Student: What surface does this minibinder cover on its target, mannose-1-phosphate guanylyltransferase (GDP)?

The target sequence is: MSPKCKNESERPWGHYEVLMQRPGYKVKILTVLPHSEISLQRHSHRSEHWHIVSGKGIVTKNESEIKVLAGDSVDFPVNEVHRVKNIDNENLVLVEIAQGNYLGEDDIVRLEDKYGRI

The starting binder, 73 residues long, is: EEEEEEEEETESELEREIRLGLRIARTLRRVLPRFFRRRGFRGAENREEFREVQRAADRLYARFLRRLRRRQQ

Backbone model:
């Protein structure tokens, strides 16, 4: 287990890398492993824009589920519940643009977590 | 046979990683400027942020190209 991530963070579902952070926004690349999912979650201080780079999955947006493919985008206003599940055998890769007045990674409420982090 | 398959899979994984990095870089160069324009960012601020996004994408692209060249030496 190599501790070589300066801008990357490992998670049970995969990993992310922070590409850029400036006042008011943060850009991350998320990689969700096959058949894995991020927690069902919401954020109190930021909105998010997701753009699918590669792979496919099911995005939860509040109570709706949306099938997404490379090229698709989804927006999540502040406090909107969201999750993505990777339903494929290849990595699901997406760009996340977070916008708001507080962008710390501790701004998260997990509602459901397959990996027990609640 | 398994050793050859594992080495071939490892090299194939590296090639996929590099191709993915290139796709990410192209995506960032395309998507982020549209995002900032749609959000109503004004004049010089949009241009400066756009340039920062382009530089970040260029650094990512260069990083993966360097990895590819090292593998081909």
């Amino acid at each position: 287990m190599s501790p070589k991530c300066k801008n990357e963070s490992e998670r049970p579902w995969g990993h992310y890398e922070v590409l850029m952070q400036r006042p008011g926004y943060k850009v991350k690349i998320l990689t969700v492993l096959p058949h894995s999912e991020i927690s069902l979650q919401r954020h109190s201080h930021r909105s998010e824009h997701w753009h699918i780079v590669s792979g496919k999955g099911i995005v939860t947006k509040n109570e709706s589920e949306i099938k997404v493919l490379a090229g698709d985008s989804v927006d999540f206003p502040v406090n909107e519940v969201h999750r993505v599940k990777n339903i494929d055998n290849e990595n699901l890769v997406l760009v996340e643009i977070a916008q708001g007045n507080y962008l710390g990674e501790d701004d998260i409420v997990r509602l459901e977590d397959k990996y027990g982090r609640i | 046979e398994e050793e050859e398959e594992e080495e071939e899979e490892t090299e194939s994984e590296l090639e996929r990683e590099i191709r993915l990095g290139l796709r990410i870089a192209r995506t960032l160069r395309r998507v982020l400027p549209r995002f900032f324009r749609r959000r109503g960012f004004r004049g010089a601020e949009n241009r400066e942020e756009f340039r920062e996004v382009q530089r970040a994408a260029d650094r990512l692209y260069a990083r993966f190209l360097r990895r590819l060249r090292r593998r081909q030496q």

Tutor: The site lies mostly on beta strands, where leucine, valine and isoleucine side chains sit alongside histidines, a tyrosine and several charged residues. All the structures and binding effects we discuss are computed predictions, not measurements.

Student: What does L20->N do in the binder's first helix?

Tutor: The starting binder has no reliable placement on the target, so L20 has no partners to name. The mutant comes out level in the prediction and is just as unsettled. The parent sequence, meaning the best design so far, stays as it is.

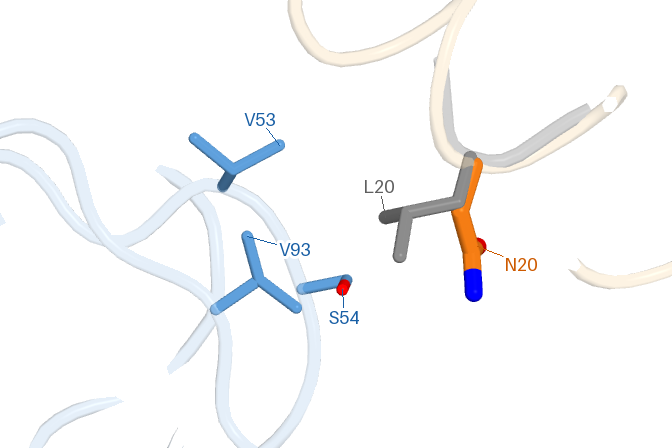
Binder edit L20->N near target V53, S54 and V93, with the old side chain gray, the new one orange and target residues blue. Throughout, dashed lines are the polar contacts of just the one model drawn; the text goes by what most predictions agree on, which may be fewer bonds.

Student: And R23->K, in the same helix?

Tutor: R23 has no defined contacts either, and the prediction puts the two designs about even. The lysine rests against target V53, but this exchange of positive side chains is not kept.

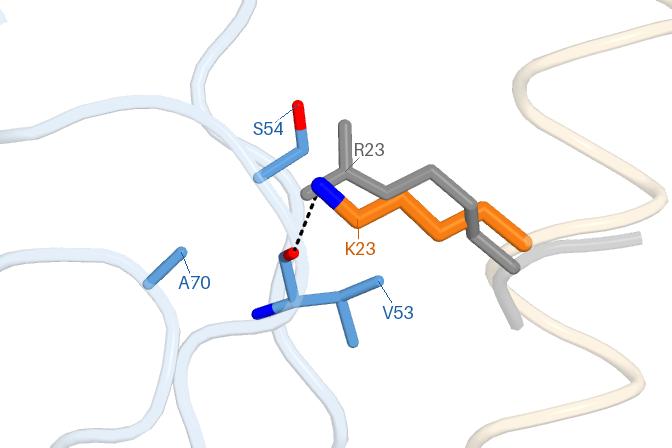
Binder edit R23->K with target V53, S54 and A70.

Student: What about R63->V, in the second helix?

Tutor: With R63's partners unknown, the result is a tie with the parent sequence. The valine makes no lasting contact with the target.

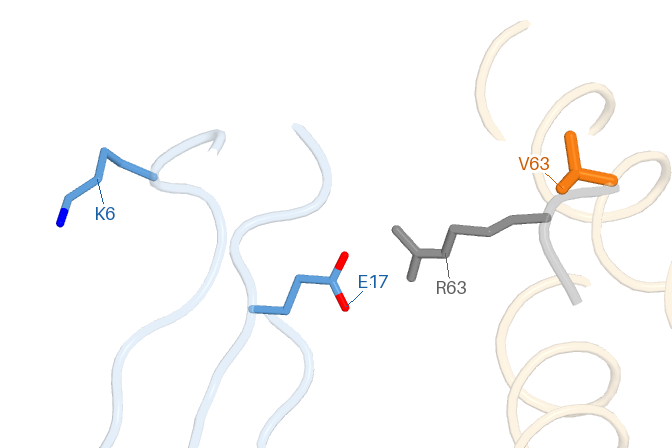
Binder edit R63->V with target K6 and E17.

Student: How does F36->M fare in the first helix?

Tutor: The ring has no established place on the target, and the mutant comes out level. Methionine keeps the position hydrophobic, and the binder's placement stays uncertain.

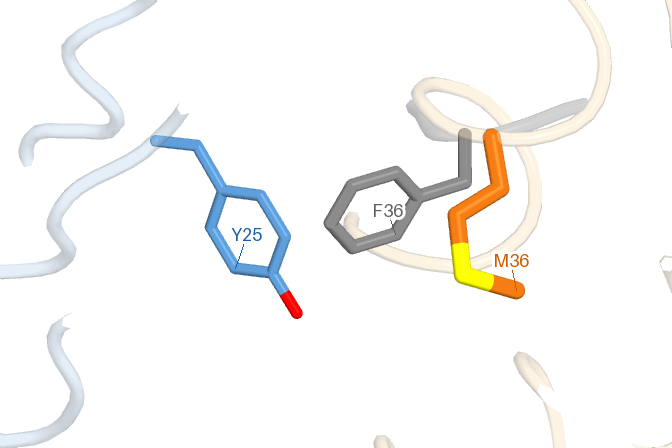
Binder edit F36->M with target Y25.

Student: What happens with L28->Y?

Tutor: This first-helix leucine has no assignable contacts in the parent sequence. The mutant comes out behind in the prediction. A bulkier, more polar side chain may fit poorly here, but without a dependable model of the complex that is a guess.

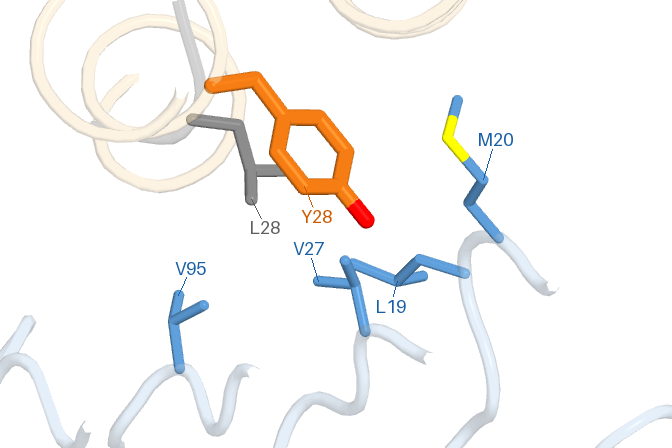
Binder edit L28->Y with target L19, M20, V27 and V95.

Student: And next door, T27->H?

Tutor: What T27 touches is unresolved, and the prediction shows no real change. Histidine leaves the binder without a clear position too.

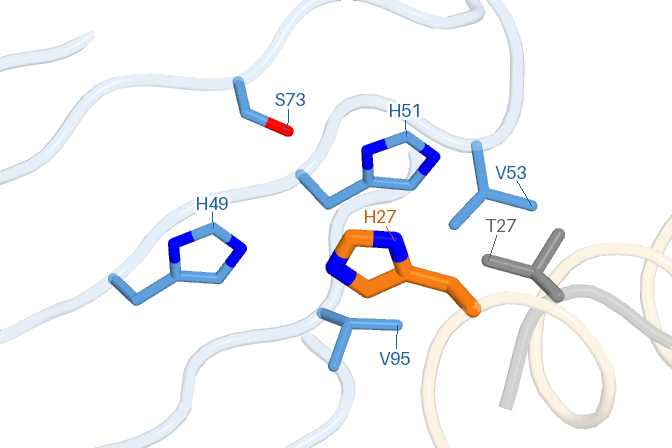
Binder edit T27->H with target H49, H51 and V53.

Student: E49->K reverses a charge in the second helix. What follows?

Tutor: E49 has no known partner at this stage. The mutant finishes even with the parent sequence. Its lysine lies against target Y25, a contact that brings no evident advantage.

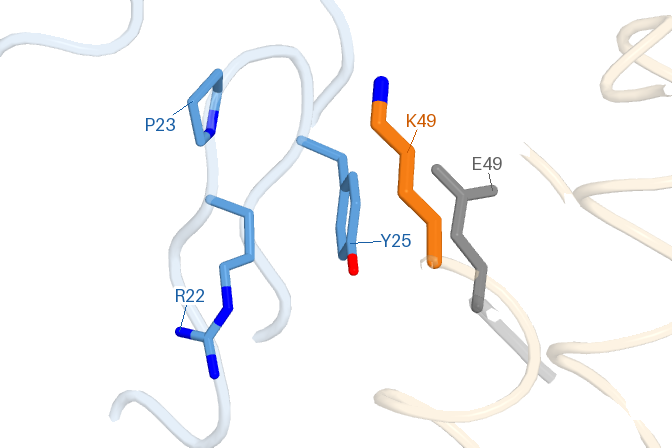
Binder edit E49->K with target R22, P23 and Y25.

Student: What about the opposite reversal, R39->D?

Tutor: R39 sits at the end of the first helix, its contacts undetermined. This mutant also comes out level, and its placement is too uncertain to show what the aspartate faces.

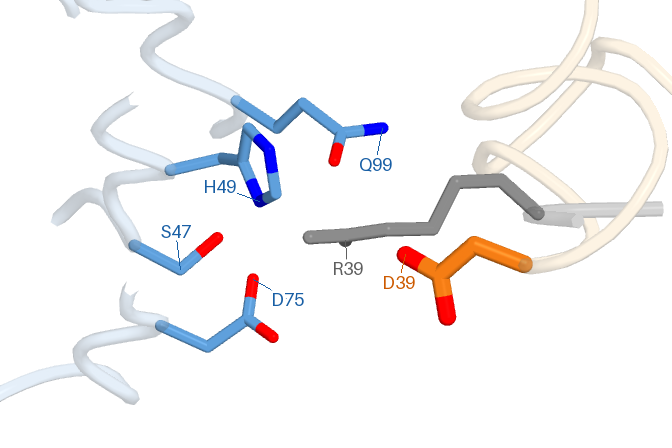
Binder edit R39->D with target H49, D75 and Q99.

Student: What if aspartate replaces a ring, as in F36->D?

Tutor: F36 still has no defined partner. The prediction puts this mutant behind, with no settled complex. Since methionine is tolerated, the position probably prefers a sizeable nonpolar side chain to a short, charged one.

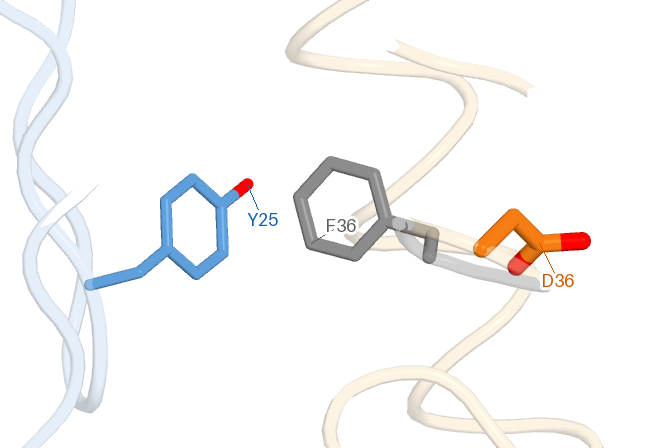
Binder edit F36->D with target Y25.

Student: How does R63->Y compare?

Tutor: It starts from the same unplaced arginine and comes out level. Like valine, tyrosine finds no consistent hold on the target. The parent sequence is still the starting binder.

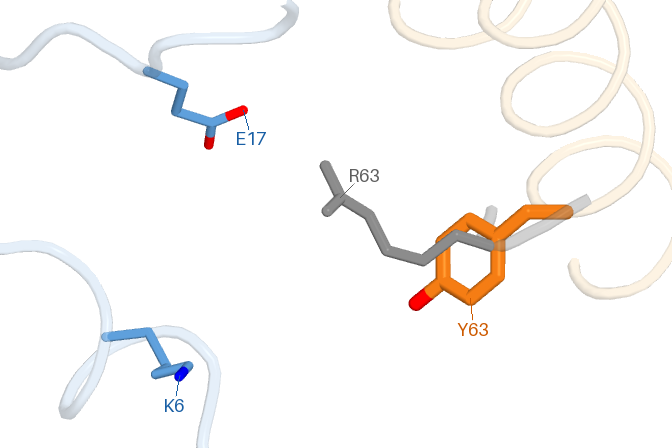
Binder edit R63->Y with target K6 and E17.

Student: And L60->Y, about one turn earlier in the second helix?

Tutor: L60 has no contacts that can be trusted. The mutant comes out ahead in the prediction and becomes the parent sequence. The binder now has a defined position, with Y60 against target L19. The larger ring plausibly reaches that hydrophobic surface better than leucine does.

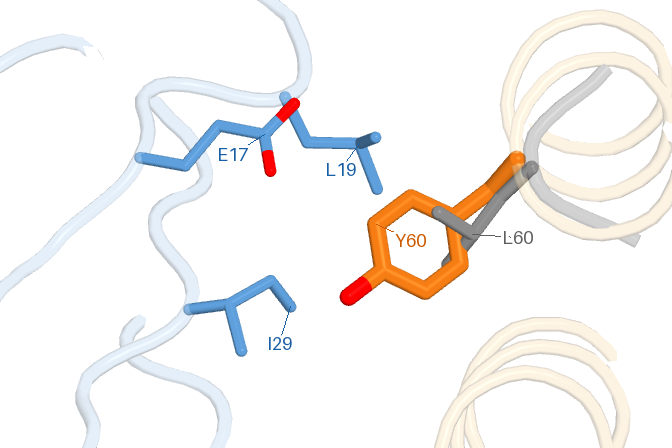
Binder edit L60->Y with target E17, L19 and I29.

Student: With Y60 in place, what does E2->F do?

Tutor: E2 lies in a loop at the binder's start and has no regular contact with the target. The outcome is about even, so the edit is dropped. Phenylalanine finds no partner either, while binder R39 loses its contact with target Q99.

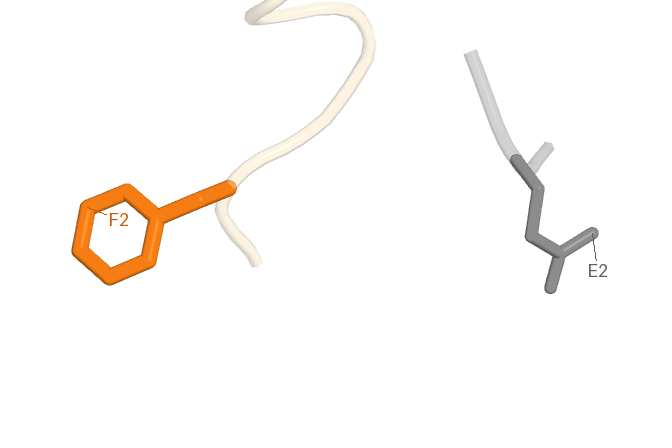
Binder edit E2->F, with the old binder laid onto the new pose and no target residue near enough to draw.

Student: What about adding a hydroxyl with F36->Y?

Tutor: In this parent sequence, F36 leans on target Y25. The mutant falls behind in the prediction, and the binder loses its clear placement. The hydroxyl may be costly to bury. That fits the aspartate and methionine results, although those come from the starting binder.

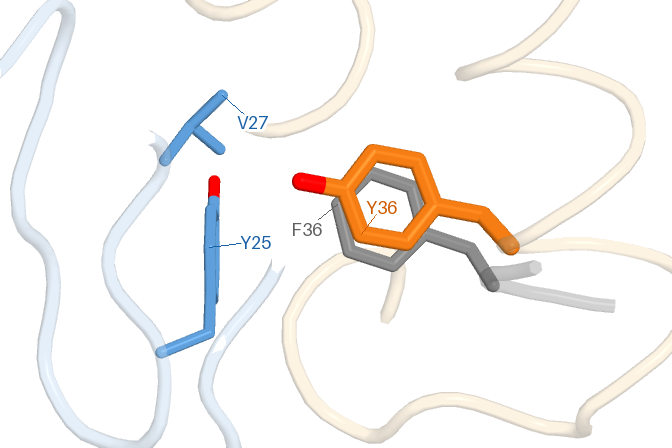
Binder edit F36->Y with target Y25 and V27.

Student: How does I24->T turn out?

Tutor: I24, in the first helix, nestles against target I29, V53 and V93. Threonine comes out ahead in the prediction and joins Y60 in the parent sequence. Here it touches only target I29, so added contact is not the explanation. A smaller, partly polar side chain may suit the way this helix meets the strands.

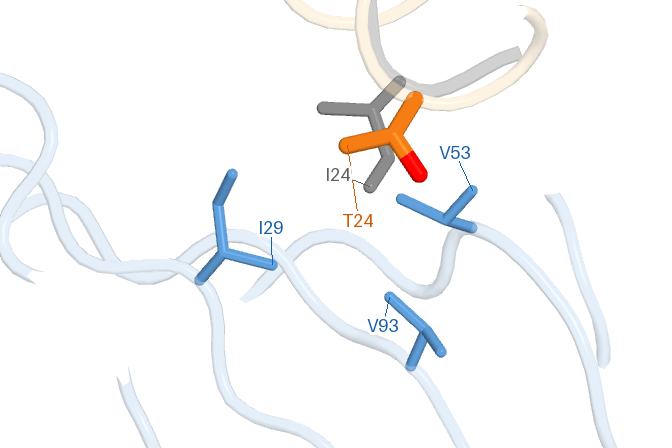
Binder edit I24->T with target I29, V53 and V93.

Student: And F35->A, further along that helix?

Tutor: F35 lies across target H49, I97 and Q99. The mutant comes out behind. Alanine only grazes I97, so the likely cost is the broad surface that the ring covers and a methyl group cannot.

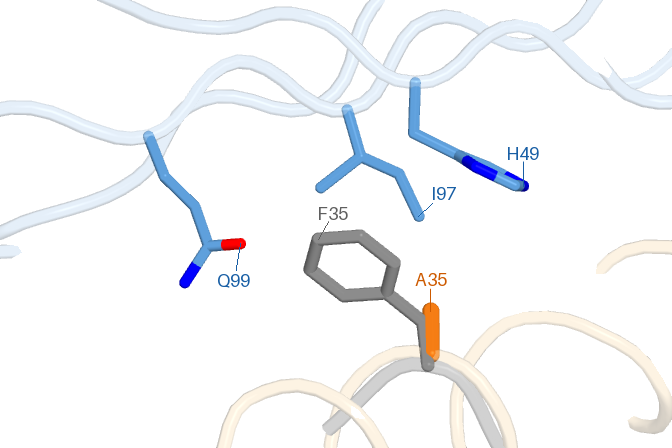
Binder edit F35->A with target H49, I97 and Q99.

Student: What does T24->P do?

Tutor: T24 touches target I29. The prediction puts proline far behind, and the binder no longer has a dependable position. Proline lacks the backbone NH needed for helical hydrogen bonding, so it probably distorts the helix where it meets the target.

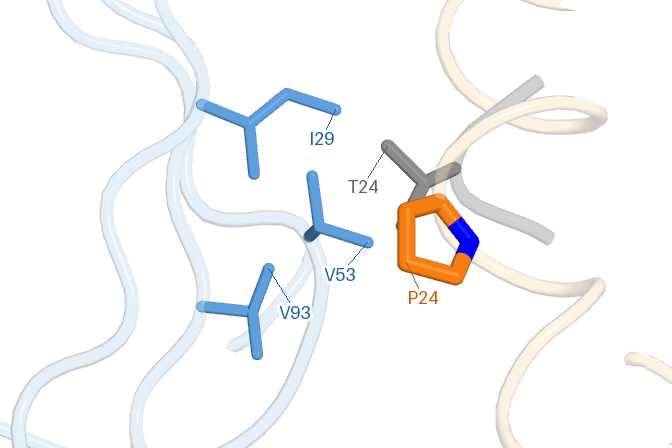
Binder edit T24->P with target I29, V53 and V93.

Student: What about T27->M, a turn away?

Tutor: T27 sits against target V53, and the mutant comes out behind the parent sequence. Methionine contacts target H51 instead, while binder R16 gains a salt bridge to target E90. The contacts do not clearly explain the result, and size alone is a doubtful reason, since histidine makes no difference in the starting binder.

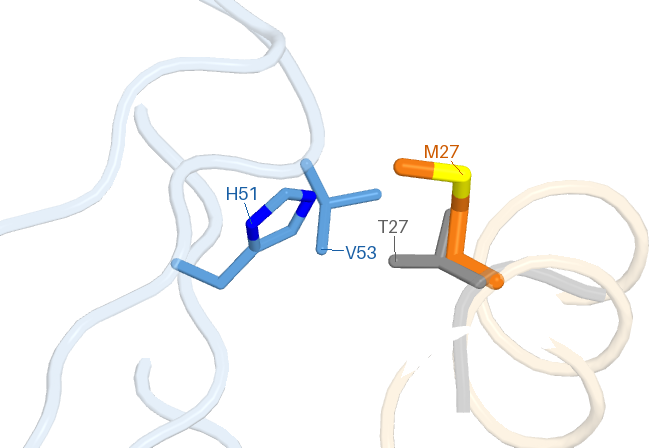
Binder edit T27->M with target H51 and V53.

Student: E48->N removes a charge from the second helix. How does it fare?

Tutor: E48 only brushes target R22. This mutant comes out far ahead in the prediction, and N48 is carried forward with T24 and Y60. The asparagine has no persistent target contact, so direct interactions do not account for the gain. It might alter the local charge balance or the shape of the helix.

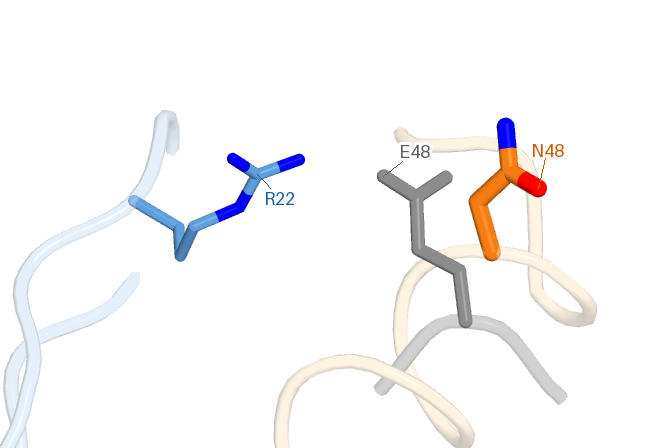
Binder edit E48->N with target R22.

Student: And T24->V, which swaps a hydroxyl for a methyl?

Tutor: In the current parent sequence, T24 contacts target I29 and V53. Valine comes out far behind in the prediction. It touches the same residues, but binder R23 loses its hydrogen bond to the backbone of target V53. Valine is close to threonine in shape, and isoleucine also trails threonine, so the hydroxyl seems to matter, perhaps by helping to position the neighboring arginine.

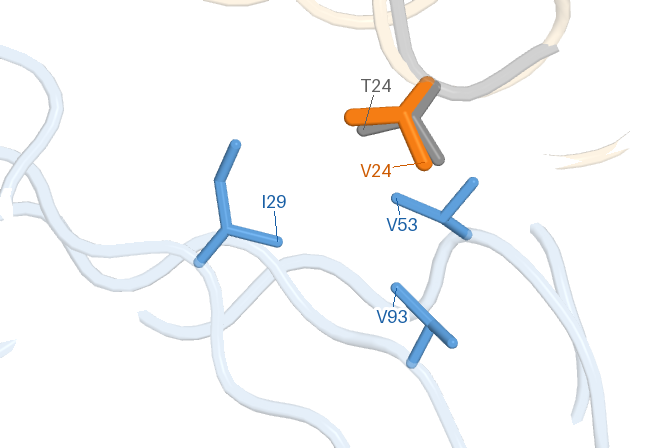
Binder edit T24->V with target I29, V53 and V93.

Student: Which design is best overall, and how does it sit on the target?

Tutor: It carries L60->Y, I24->T and E48->N, and its sequence is: EEEEEEEEETESELEREIRLGLRTARTLRRVLPRFFRRRGFRGAENRNEFREVQRAADRYYARFLRRLRRRQQ

It comes out far ahead of the starting binder in the prediction, with a confidently modelled interface. The first helix lays a row of side chains along the strands. Binder L20 meets target V93, T24 meets I29 and V53, and T27 also meets V53. Further on, binder L28 covers target L19 and V95, V31 covers H51, and L32 covers V27 and I97. Binder F35 rests on target H49, I97 and Q99, and F36 on Y25 and I97.

In the connecting loop, the backbone of binder G40 hydrogen-bonds to target Q99, and binder F41 touches target Y25. From the second helix, binder E52 lies against target R22, the binder's own V53 against M20, A56 against L19 and M20, and Y60 against L19 and I29.

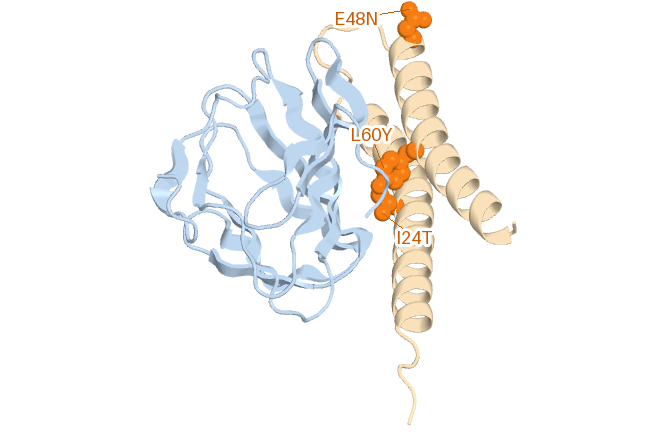
The whole final complex, with the target pale blue, the binder pale orange and the side chains that differ from the start as orange spheres.

Student: So what does this target want from a binder?

Tutor: The predictions favor a largely hydrophobic face spread over two helices, with a large ring at binder position 35, a nonpolar side chain such as phenylalanine at 36, and tyrosine at 60 reaching target L19. More hydrophobic is not always better: threonine is preferred to isoleucine and valine at 24, and to methionine at 27. Asparagine is favored over glutamate at 48, even without a target partner.

Polar contacts complete the modelled interface. Binder R23 hydrogen-bonds to the backbone of target V53, and binder R39, E49 and R63 form salt bridges with target D75, R22 and E17, respectively. Binder E49 also hydrogen-bonds to target Y25. How much each contributes is open, because the level results at those positions come from a binder with no settled placement.

The predictions argue against proline at binder position 24, tyrosine in place of leucine at 28, trimming 35 to alanine, and aspartate or tyrosine at 36.